# Side-chain changes in a nanobody against SAP18

The target is histone deacetylase complex subunit SAP18 from Schistocerca.

Target sequence: MATSCTELCDSWSSSDGQQQTRVDREKTCPMLIRVFPSEGRHHSLAYYQDGQTPVSELHLYSWMDATLDELSKCVARLMPDVASEGTHLVFARVFPDKRPECEPGSYAMKEVGVVCCGVAGLDDGKTLAQAKFCPGDFLDVAVLPGRRPRYSY

Starting nanobody, numbered sequentially along the chain: QVQLVESGGGLAKPGGSLRLSCVATGTISDDNAMGWYRQAPGKDRELVAEIMSNGRTDYADSVKGRFTISRDDAKNAVYLQMSDLKSEDTAVYYCNINQWDVTGGSYSQYSYWGQGTRVTVSS

Backbone model:
């Protein structure tokens, strides 16, 4: 249940290397973000083939200026047994692989940042826009018990 | 880029054997998993067997003990030895490679699929 995030409606079409697209959240519908958590590692891309997605799915509603810290708190509210202090949430963007040699409907995945629940970290302020997230992309979230706060950017 | 070509499908009787082969051409990363998935009519594509570049394997419960996956890195090939075939093994079998790169501290993953080879098991 995504009660901590508002409903989404979005026509976002571009990802830029530029910072900042500020969003007037009072005048812009939030977008649906489909999030697929996985314990210990990210899902294989095979789970995203032929219109399929992994079985465990969360629905978050937010905006392109949402930070990974903000999204991690939404995930924690939806998965309270998993998001104890010290748990690392490793966010990866899952997006269509549009290279001409790829099978239509294929996806690629790139990690965009790591948030440690309850602990400040370097990626906390990174926005979906900075991660080059596009409406219709998925987020795959690897859930690690956190001994190794490894991620890099 | 990576292209995958499967071979070895066909018709078999229950209890019989087939060997599927798949050869990958193009740029293959050091970190990858090659494997076989299958799709029966009206069903979702499901994992059959997967073998990682480090040799680790994973099998669907329905094929454990009957199917064996192996790879030949010199040829960039993956093989599925299918024994004790059953009618429920009838499907189109797809070769797959998932490649990932963790160098530079960034994780990425890319997936490529073959066109499929049909396996039919009928009495």
């Amino acid at each position: 249940m995504a009660t901590s995030c508002t409903e989404l409606c979005d026509s976002w079409s571009s990802s830029d290397g530029q910072q900042q697209t500020r969003v007037d959240r009072e005048k812009t519908c939030p977008m649906l973000i489909r999030v697929f958590p996985s314990e210990g590692r990210h899902h294989s891309l095979a789970y995203y083939q032929d219109g399929q997605t992994p079985v465990s799915e969360l629905h978050l509603y937010s905006w392109m200026d949402a930070t990974l810290d903000e999204l991690s708190k939404c995930v924690a509210r939806l998965m309270p047994d998993v998001a104890s202090e010290g748990t690392h949430l490793v966010f990866a963007r899952v997006f269509p692989d549009k290279r001409p040699e790829c099978e239509p409907g294929s996806y690629a995945m790139k990690e965009v940042g790591v948030v440690c629940c309850g602990v400040a970290g370097l990626d906390d302020g990174k926005t979906l826009a900075q991660a080059k997230f596009c409406p219709g992309d998925f987020l795959d979230v690897a859930v690690l018990p956190g001994r190794r706060p490894r991620y890099s950017y | 880029q990576v292209q995958l070509v499967e071979s070895g499908g066909g018709l078999a009787k229950p209890g019989g054997s087939l060997r599927l082969s798949c050869v990958a051409t193009g740029t293959i990363s050091d970190d990858n998993a090659m494997g076989w998935y299958r799709q029966a009519p009206g069903k979702d594509r499901e994992l059959v067997a997967e073998i990682m570049s480090n040799g680790r394997t994973d099998y669907a419960d329905s094929v454990k003990g009957r199917f064996t996956i192996s790879r030949d890195d010199a040829k960039n090939a993956v093989y599925l030895q299918m024994s004790d075939l059953k009618s429920e093994d009838t499907a189109v079998y797809y070769c797959n490679i998932n490649q990932w790169d963790v160098t530079g501290g960034s994780y990425s993953q890319y997936s490529y699929w073959g066109q499929g080879t049909r396996v039919t098991v009928s009495s």

Every structure and effect on binding described here comes from computation rather than measurement.

## 1. Gln109Leu and Tyr112Leu

Making the changes Gln109Leu and Tyr112Leu in the nanobody's third binding loop, CDR3, is predicted to be deleterious. In the starting design, which remains the reference, Gln109 hydrogen-bonds to the backbone of target His43 and Leu45, lies against Ser44 and Leu45, and pairs its main chain with Met109. Binder Tyr112 touches and hydrogen-bonds to target Arg99. Leucine cannot form side-chain hydrogen bonds, which may explain why the mutant has no reliable placement.

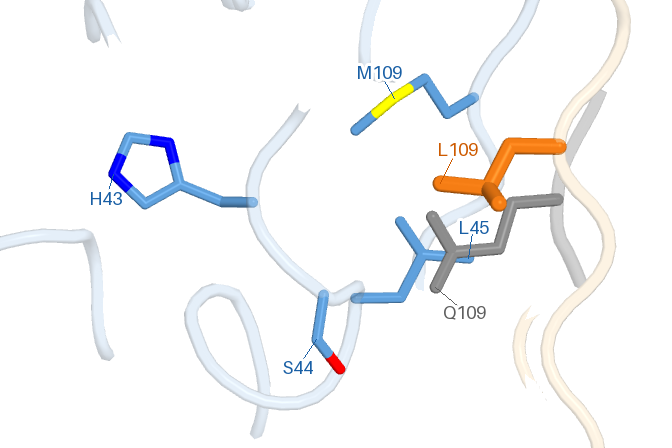
Gln109Leu, with the old side chain in gray, the new one in orange, and target His43, Ser44, Leu45 and Met109 in blue. The close-ups each come from a single predicted structure, whose polar contacts are dashed; only those that persist from model to model count as bonds in the text.

## 2. Asn98Gln and Gly104Phe

With Asn98Gln and Gly104Phe in CDR3, the nanobody is less likely to bind, by the model. Asn98 hydrogen-bonds to target Ser44 in the reference, while Gly104 has no consistent partner. Glutamine's extra methylene could displace the amide, or phenylalanine could restrict a loop that relies on glycine's flexibility. The mutant's position is too uncertain to decide.

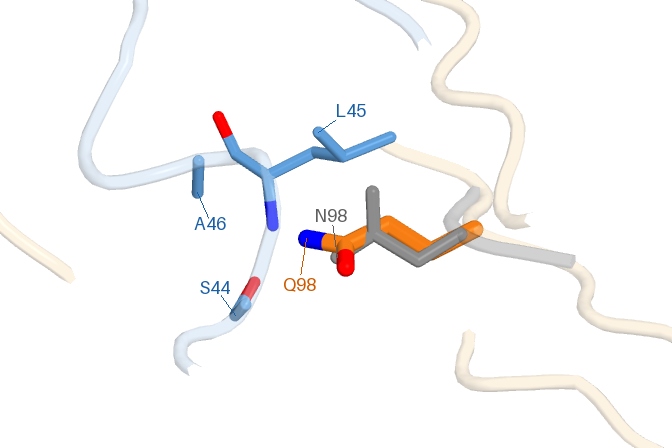
Asn98Gln, overlaid on the reference pose, near target Ser44, Leu45 and Ala46.

## 3. Gly105Tyr

The single CDR3 change Gly105Tyr is a predicted loss. Gly105 only grazes target Ser152, so there is little contact to forfeit, yet the mutant lacks a well-defined binding mode. The loop may have no room for a ring here, or may need backbone angles that suit glycine.

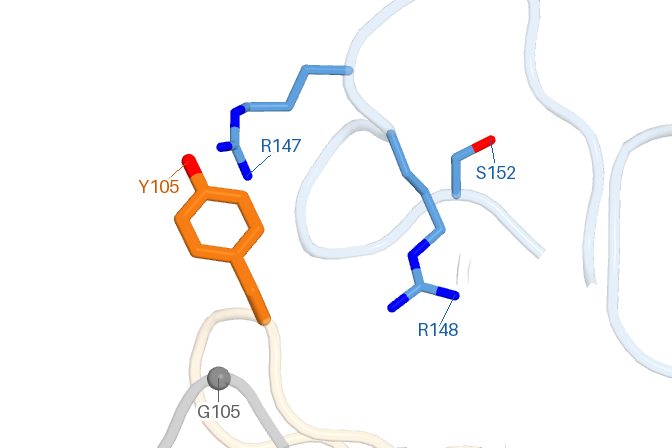
Gly105Tyr with target Arg147, Arg148 and Ser152.

## 4. Asn54Asp and Arg56Gly

In CDR2, Asn54Asp and Arg56Gly together are predicted to be beneficial, and this mutant becomes the reference. Neither position has a lasting contact with the target before or after, so contacts do not explain the result. Both changes make the loop more negative, which might suit basic target residues at a distance.

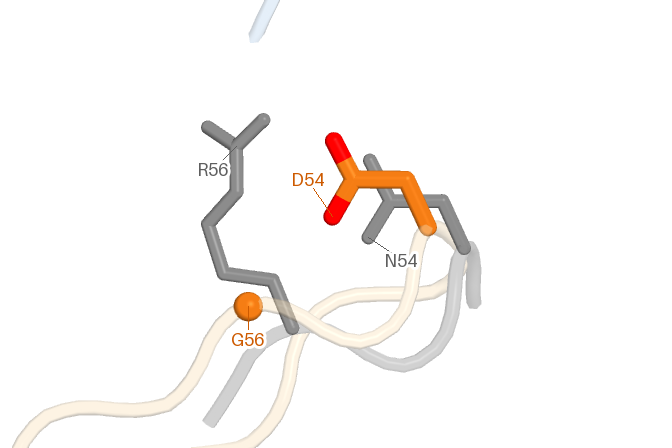
Arg56Gly and Asn54Asp, with no target residue near enough to be drawn.

## 5. Tyr107Phe and Tyr110Lys

The CDR3 pair Tyr107Phe and Tyr110Lys is predicted to destabilize the complex severely. Binder Tyr107 rests against target His42, Glu111 and Tyr151 and shares a backbone hydrogen bond with Glu111. Binder Tyr110 lies on target Arg99 and Ala108.

Phenylalanine removes only a hydroxyl, whereas lysine replaces a ring with a positive charge beside an arginine. Repulsion is a plausible cause, but neither change is tested alone and the mutant cannot be placed reliably.

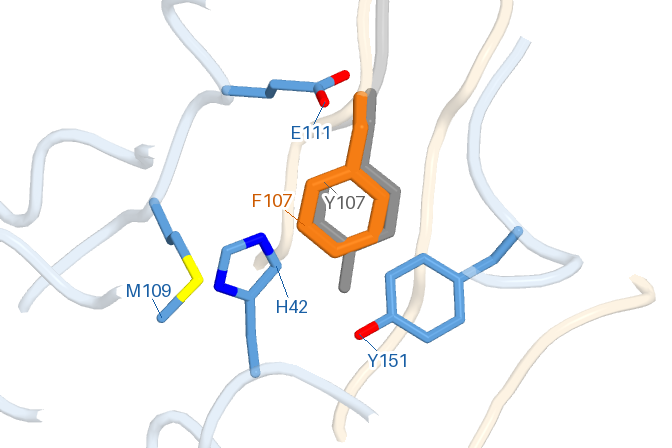
Tyr107Phe with target His42, Met109, Glu111 and Tyr151.

## 6. Asn98Tyr and Tyr112Arg

Combining Asn98Tyr and Tyr112Arg in CDR3 gives a large predicted loss. In this reference, Asn98 lightly touches target Ser44 and Leu45, and binder Tyr112 keeps its hydrogen bond to target Arg99. A ring at 98 could crowd the first site, while arginine at 112 would bring like charges together at the second. No dependable structure emerges to test either idea.

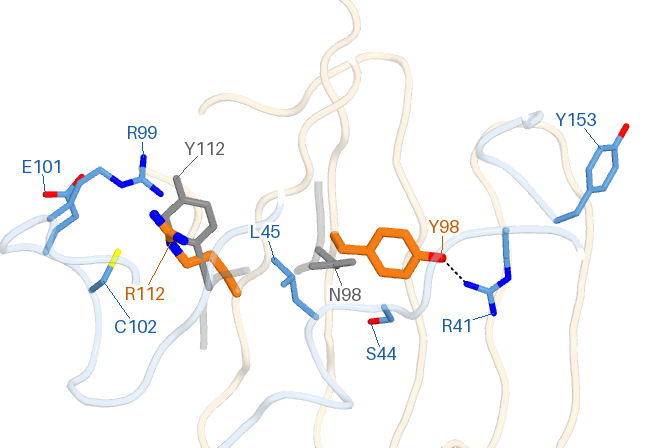
Asn98Tyr and Tyr112Arg with target residues including Ser44, Leu45, Arg99 and Glu101.

## 7. Gln109Leu, Ser111Trp and Tyr112Asn

Three CDR3 changes, Gln109Leu, Ser111Trp and Tyr112Asn, are predicted to be very harmful. Leucine again removes the amide that bonds to the target backbone. Tryptophan demands far more room than Ser111 occupies against target Leu45, and asparagine may be too short to reach target Arg99 as Tyr112 does. The new contacts are unresolved, and any of the three could be responsible.

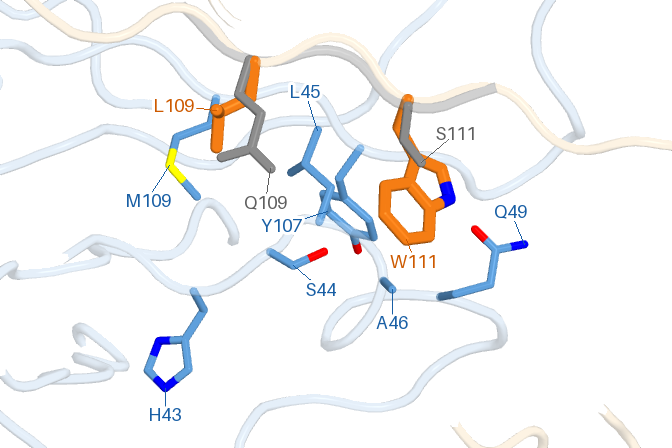
Gln109Leu and Ser111Trp, overlaid on the reference pose, with target residues including His43, Leu45 and Met109.

## 8. Tyr110Leu and Tyr112Asp

A mutant carrying Tyr110Leu and Tyr112Asp in CDR3 is much less likely to bind, by the model. Both tyrosines contact target Arg99 in the reference, and without them no clear docking arrangement is found. Aspartate offers a complementary charge, but that does not suffice in this pair. The arginine may favor broad aromatic surfaces against its long side chain.

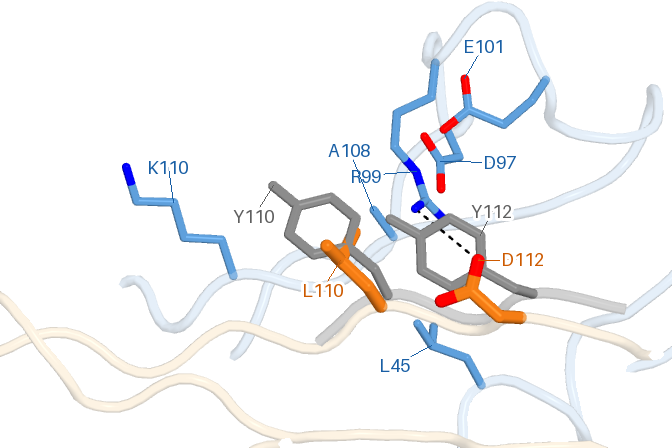
Tyr110Leu and Tyr112Asp with target residues including Asp97, Arg99, Glu101 and Ala108.

## 9. Ala33Pro, Ser108Asn and Tyr112Asn

Ala33Pro in CDR1, with Ser108Asn and Tyr112Asn in CDR3, is predicted to be strongly deleterious. The original residues meet target Tyr153, Lys110 and Arg99, respectively, while the mutant's contacts cannot be assigned. Losing the ring at 112 is a recurring suspect, although proline could also distort the backbone at 33.

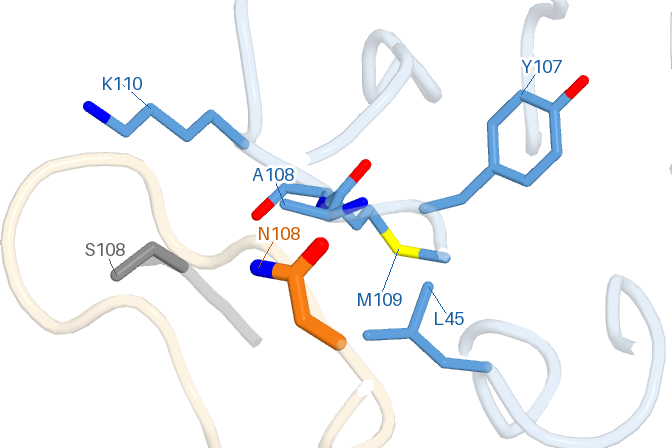
Ser108Asn, overlaid on the reference pose, with target residues including Ala108, Met109 and Lys110.

## 10. Ala33Val

On its own, the CDR1 change Ala33Val is predicted to be helpful, and it is carried forward. Alanine sits against target Tyr153, whereas valine just brushes target Arg41. Binder Met52 and Trp100 also leave Tyr153, and binder Ser106 gains contact with target Lys110. Since valine itself touches so little, the benefit may come from a rearrangement around the target's C-terminal tail.

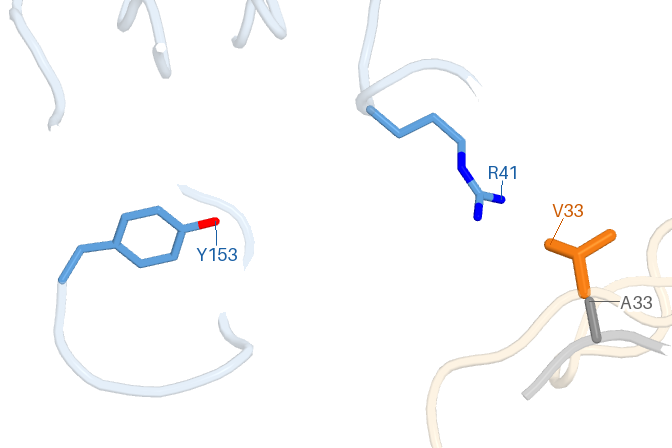
Ala33Val with target Arg41 and Tyr153.

## 11. Tyr107Gln, Ser108Asn and Tyr112Phe

The CDR3 changes Tyr107Gln, Ser108Asn and Tyr112Phe bring a steep predicted loss. Binder Tyr107 now contacts target Glu111, Arg150 and Tyr151 and hydrogen-bonds to Arg150, while binder Ser108 only skims target Met109 and Lys110. Phenylalanine at 112 keeps the ring but has no hydroxyl to offer target Arg99. That hydroxyl may matter, though three simultaneous changes and an uncertain pose leave the question open.

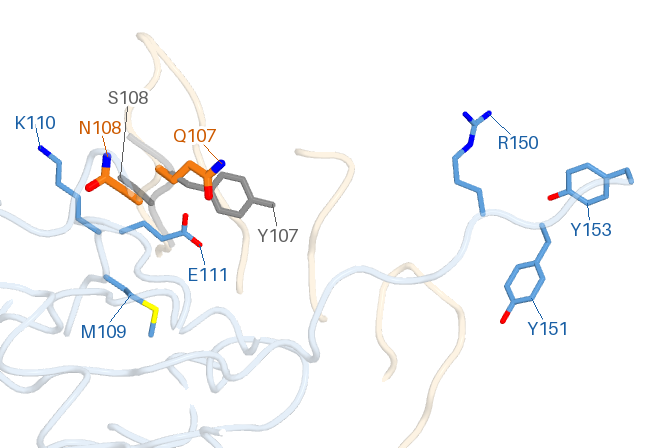
Tyr107Gln and Ser108Asn with target residues including Lys110, Glu111, Arg150 and Tyr151.

## 12. Val33Glu, Trp100Asn and Ser108Gln

Val33Glu in CDR1, joined by Trp100Asn and Ser108Gln in CDR3, is predicted to destabilize the complex greatly. Val33 and Ser108 make only glancing contacts, but Trp100 lies against target His42 and Met109. A small polar asparagine cannot replace the indole's surface, making this a reasonable, though unisolated, explanation. The mutant settles into no convincing orientation.

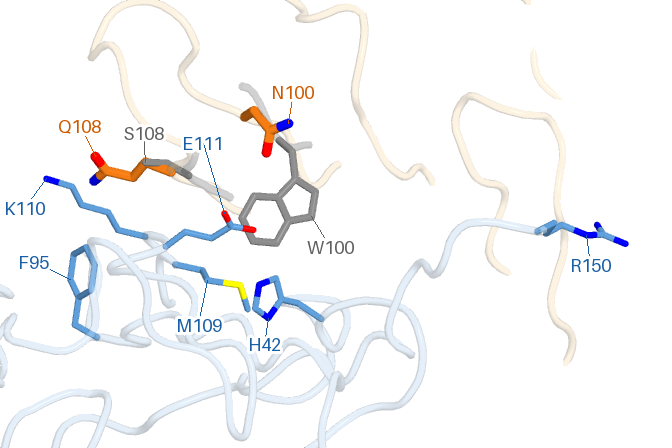
Ser108Gln and Trp100Asn with target residues including His42, Met109, Lys110 and Glu111.

## 13. Asp54Gly, Gly104Val and Ser111Arg

Asp54Gly in CDR2, with Gly104Val and Ser111Arg in CDR3, makes binding far less likely, by the model. Of the three original residues, only Ser111 steadily touches the target, at Leu45, and arginine may be too large there. Lost negative charge at 54 or reduced flexibility at 104 could also contribute. The new geometry is undetermined.

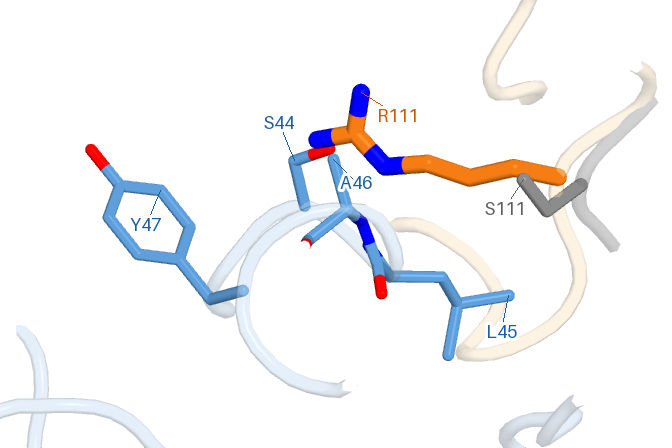
Ser111Arg, overlaid on the reference pose, with target Ser44, Leu45, Ala46 and Tyr47.

## 14. Met52Tyr, Asp58Asn and Tyr107Lys

Met52Tyr and Asp58Asn in CDR2, with Tyr107Lys in CDR3, are predicted to stabilize the complex, and all three enter the reference. Tyr52 meets target Arg41 more fully than methionine does, and binder Asn58 lightly touches target Tyr47. Binder Lys107 gives up target Arg150 and Tyr151 but keeps the packing and backbone hydrogen bond with Glu111, whose charge it complements.

Elsewhere, binder Asp54 gains a salt bridge to target Arg41, and binder Trp113 reaches target Ala46. Binder Asn98 trades its hydrogen bond with target Ser44 for simple contact, and binder Ser106 leaves target Lys110. No single change can take the credit.

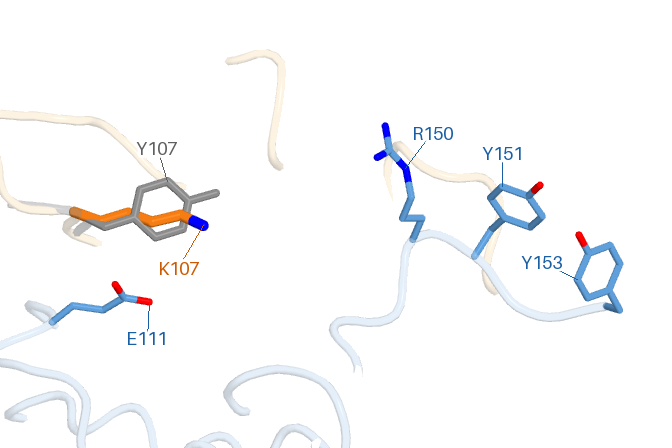
Tyr107Lys with target Glu111, Arg150, Tyr151 and Tyr153.

## 15. Glu50Leu and Ser111Asn

Pairing Glu50Leu in CDR2 with Ser111Asn in CDR3 is predicted to be highly harmful. Glu50 grazes target Ser44 and Tyr47, whereas leucine rests on Ala46. Binder Asn111 stays against target Leu45 and adds a backbone hydrogen bond to Arg99.

These local additions come with wider shifts. Binder Tyr37 moves from target Ala46 to Gln49, binder Asn98 returns from packing to hydrogen bonding with target Ser44, and binder Asp54 loses its salt bridge to target Arg41. The rearrangement may cost more than the new contacts provide.

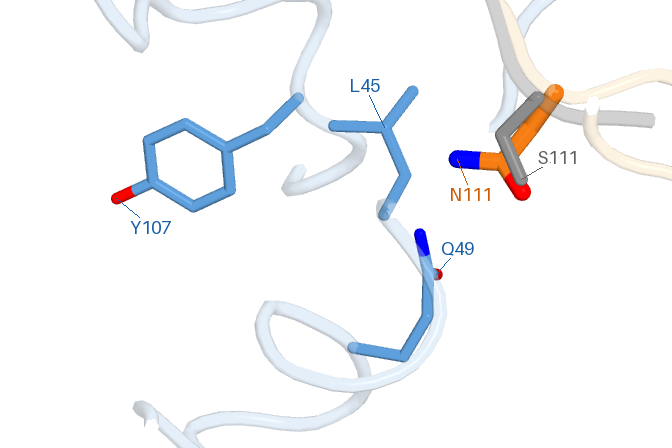
Ser111Asn with target Leu45, Gln49 and Tyr107.

## 16. Tyr52Met and Thr103Asp

The CDR2 reversion Tyr52Met, with Thr103Asp in CDR3, yields a predicted gain, and both changes are kept. Methionine maintains the contact with target Arg41, so a ring appears unnecessary there. Position 103 has no persistent partner in either form, although aspartate's charge might act at a distance.

New contacts arise elsewhere: binder Arg45 makes a backbone hydrogen bond with target Gln52, binder Glu50 settles against target Tyr47, and binder Asn98 bonds to the backbone of target Ala46. Which change drives them is unknown.

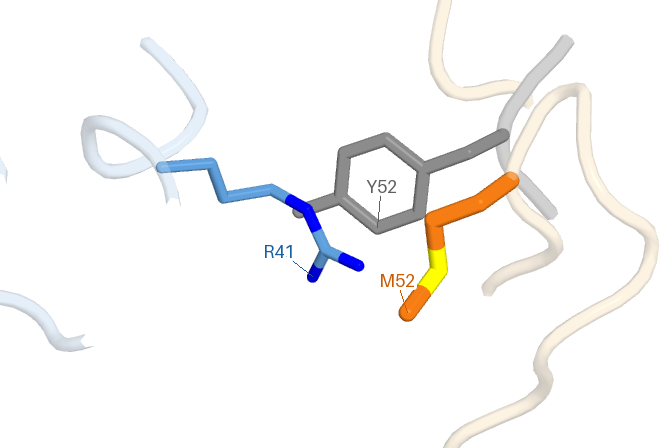
Tyr52Met beside target Arg41.

## What SAP18 wants from a binder

Mutant 16 is the best design overall, with a large predicted gain over the start. It carries Ala33Val, Asn54Asp, Arg56Gly, Asp58Asn, Thr103Asp and Tyr107Lys.

Final sequence: QVQLVESGGGLAKPGGSLRLSCVATGTISDDNVMGWYRQAPGKDRELVAEIMSDGGTNYADSVKGRFTISRDDAKNAVYLQMSDLKSEDTAVYYCNINQWDVDGGSKSQYSYWGQGTRVTVSS

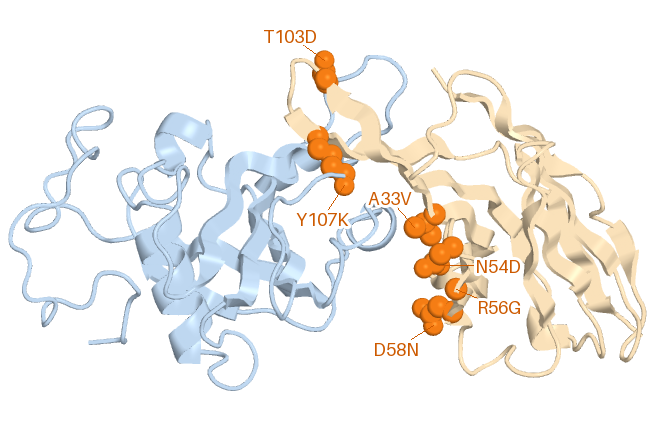
The final complex, with the target in pale blue, the binder in pale orange and side chains that differ from the start as orange spheres.

The predictions favor preserving the CDR3 core. This means an amide at binder 109 for the backbone of target His43 and Leu45, tyrosines at 110 and 112 for target Arg99, and tryptophan at 100 for target His42, Met109 and Glu111. The small polar residues Asn98 and Ser111 suit the target stretch from Ser44 to Ala46. Binder position 107 pairs its backbone with target Glu111 as either tyrosine or lysine.

Around that core, framework Tyr37 and Trp113 cover target Ala46, and framework Arg45 forms a salt bridge with target Asp50. Binder Glu50 and Asn58 hydrogen-bond to target Tyr47, and binder Met52 rests on target Arg41. The predictions also favor valine at 33 and the combinations that place aspartates at 54 and 103.

They disfavor tyrosine at 105, and combinations that enlarge 98, 104 or 111, put leucine at 50 or 109, or replace Trp100, Tyr110 or Tyr112. Only Ala33Val and Gly105Tyr are tested singly, so the other preferences are inferences from grouped changes and modelled contacts.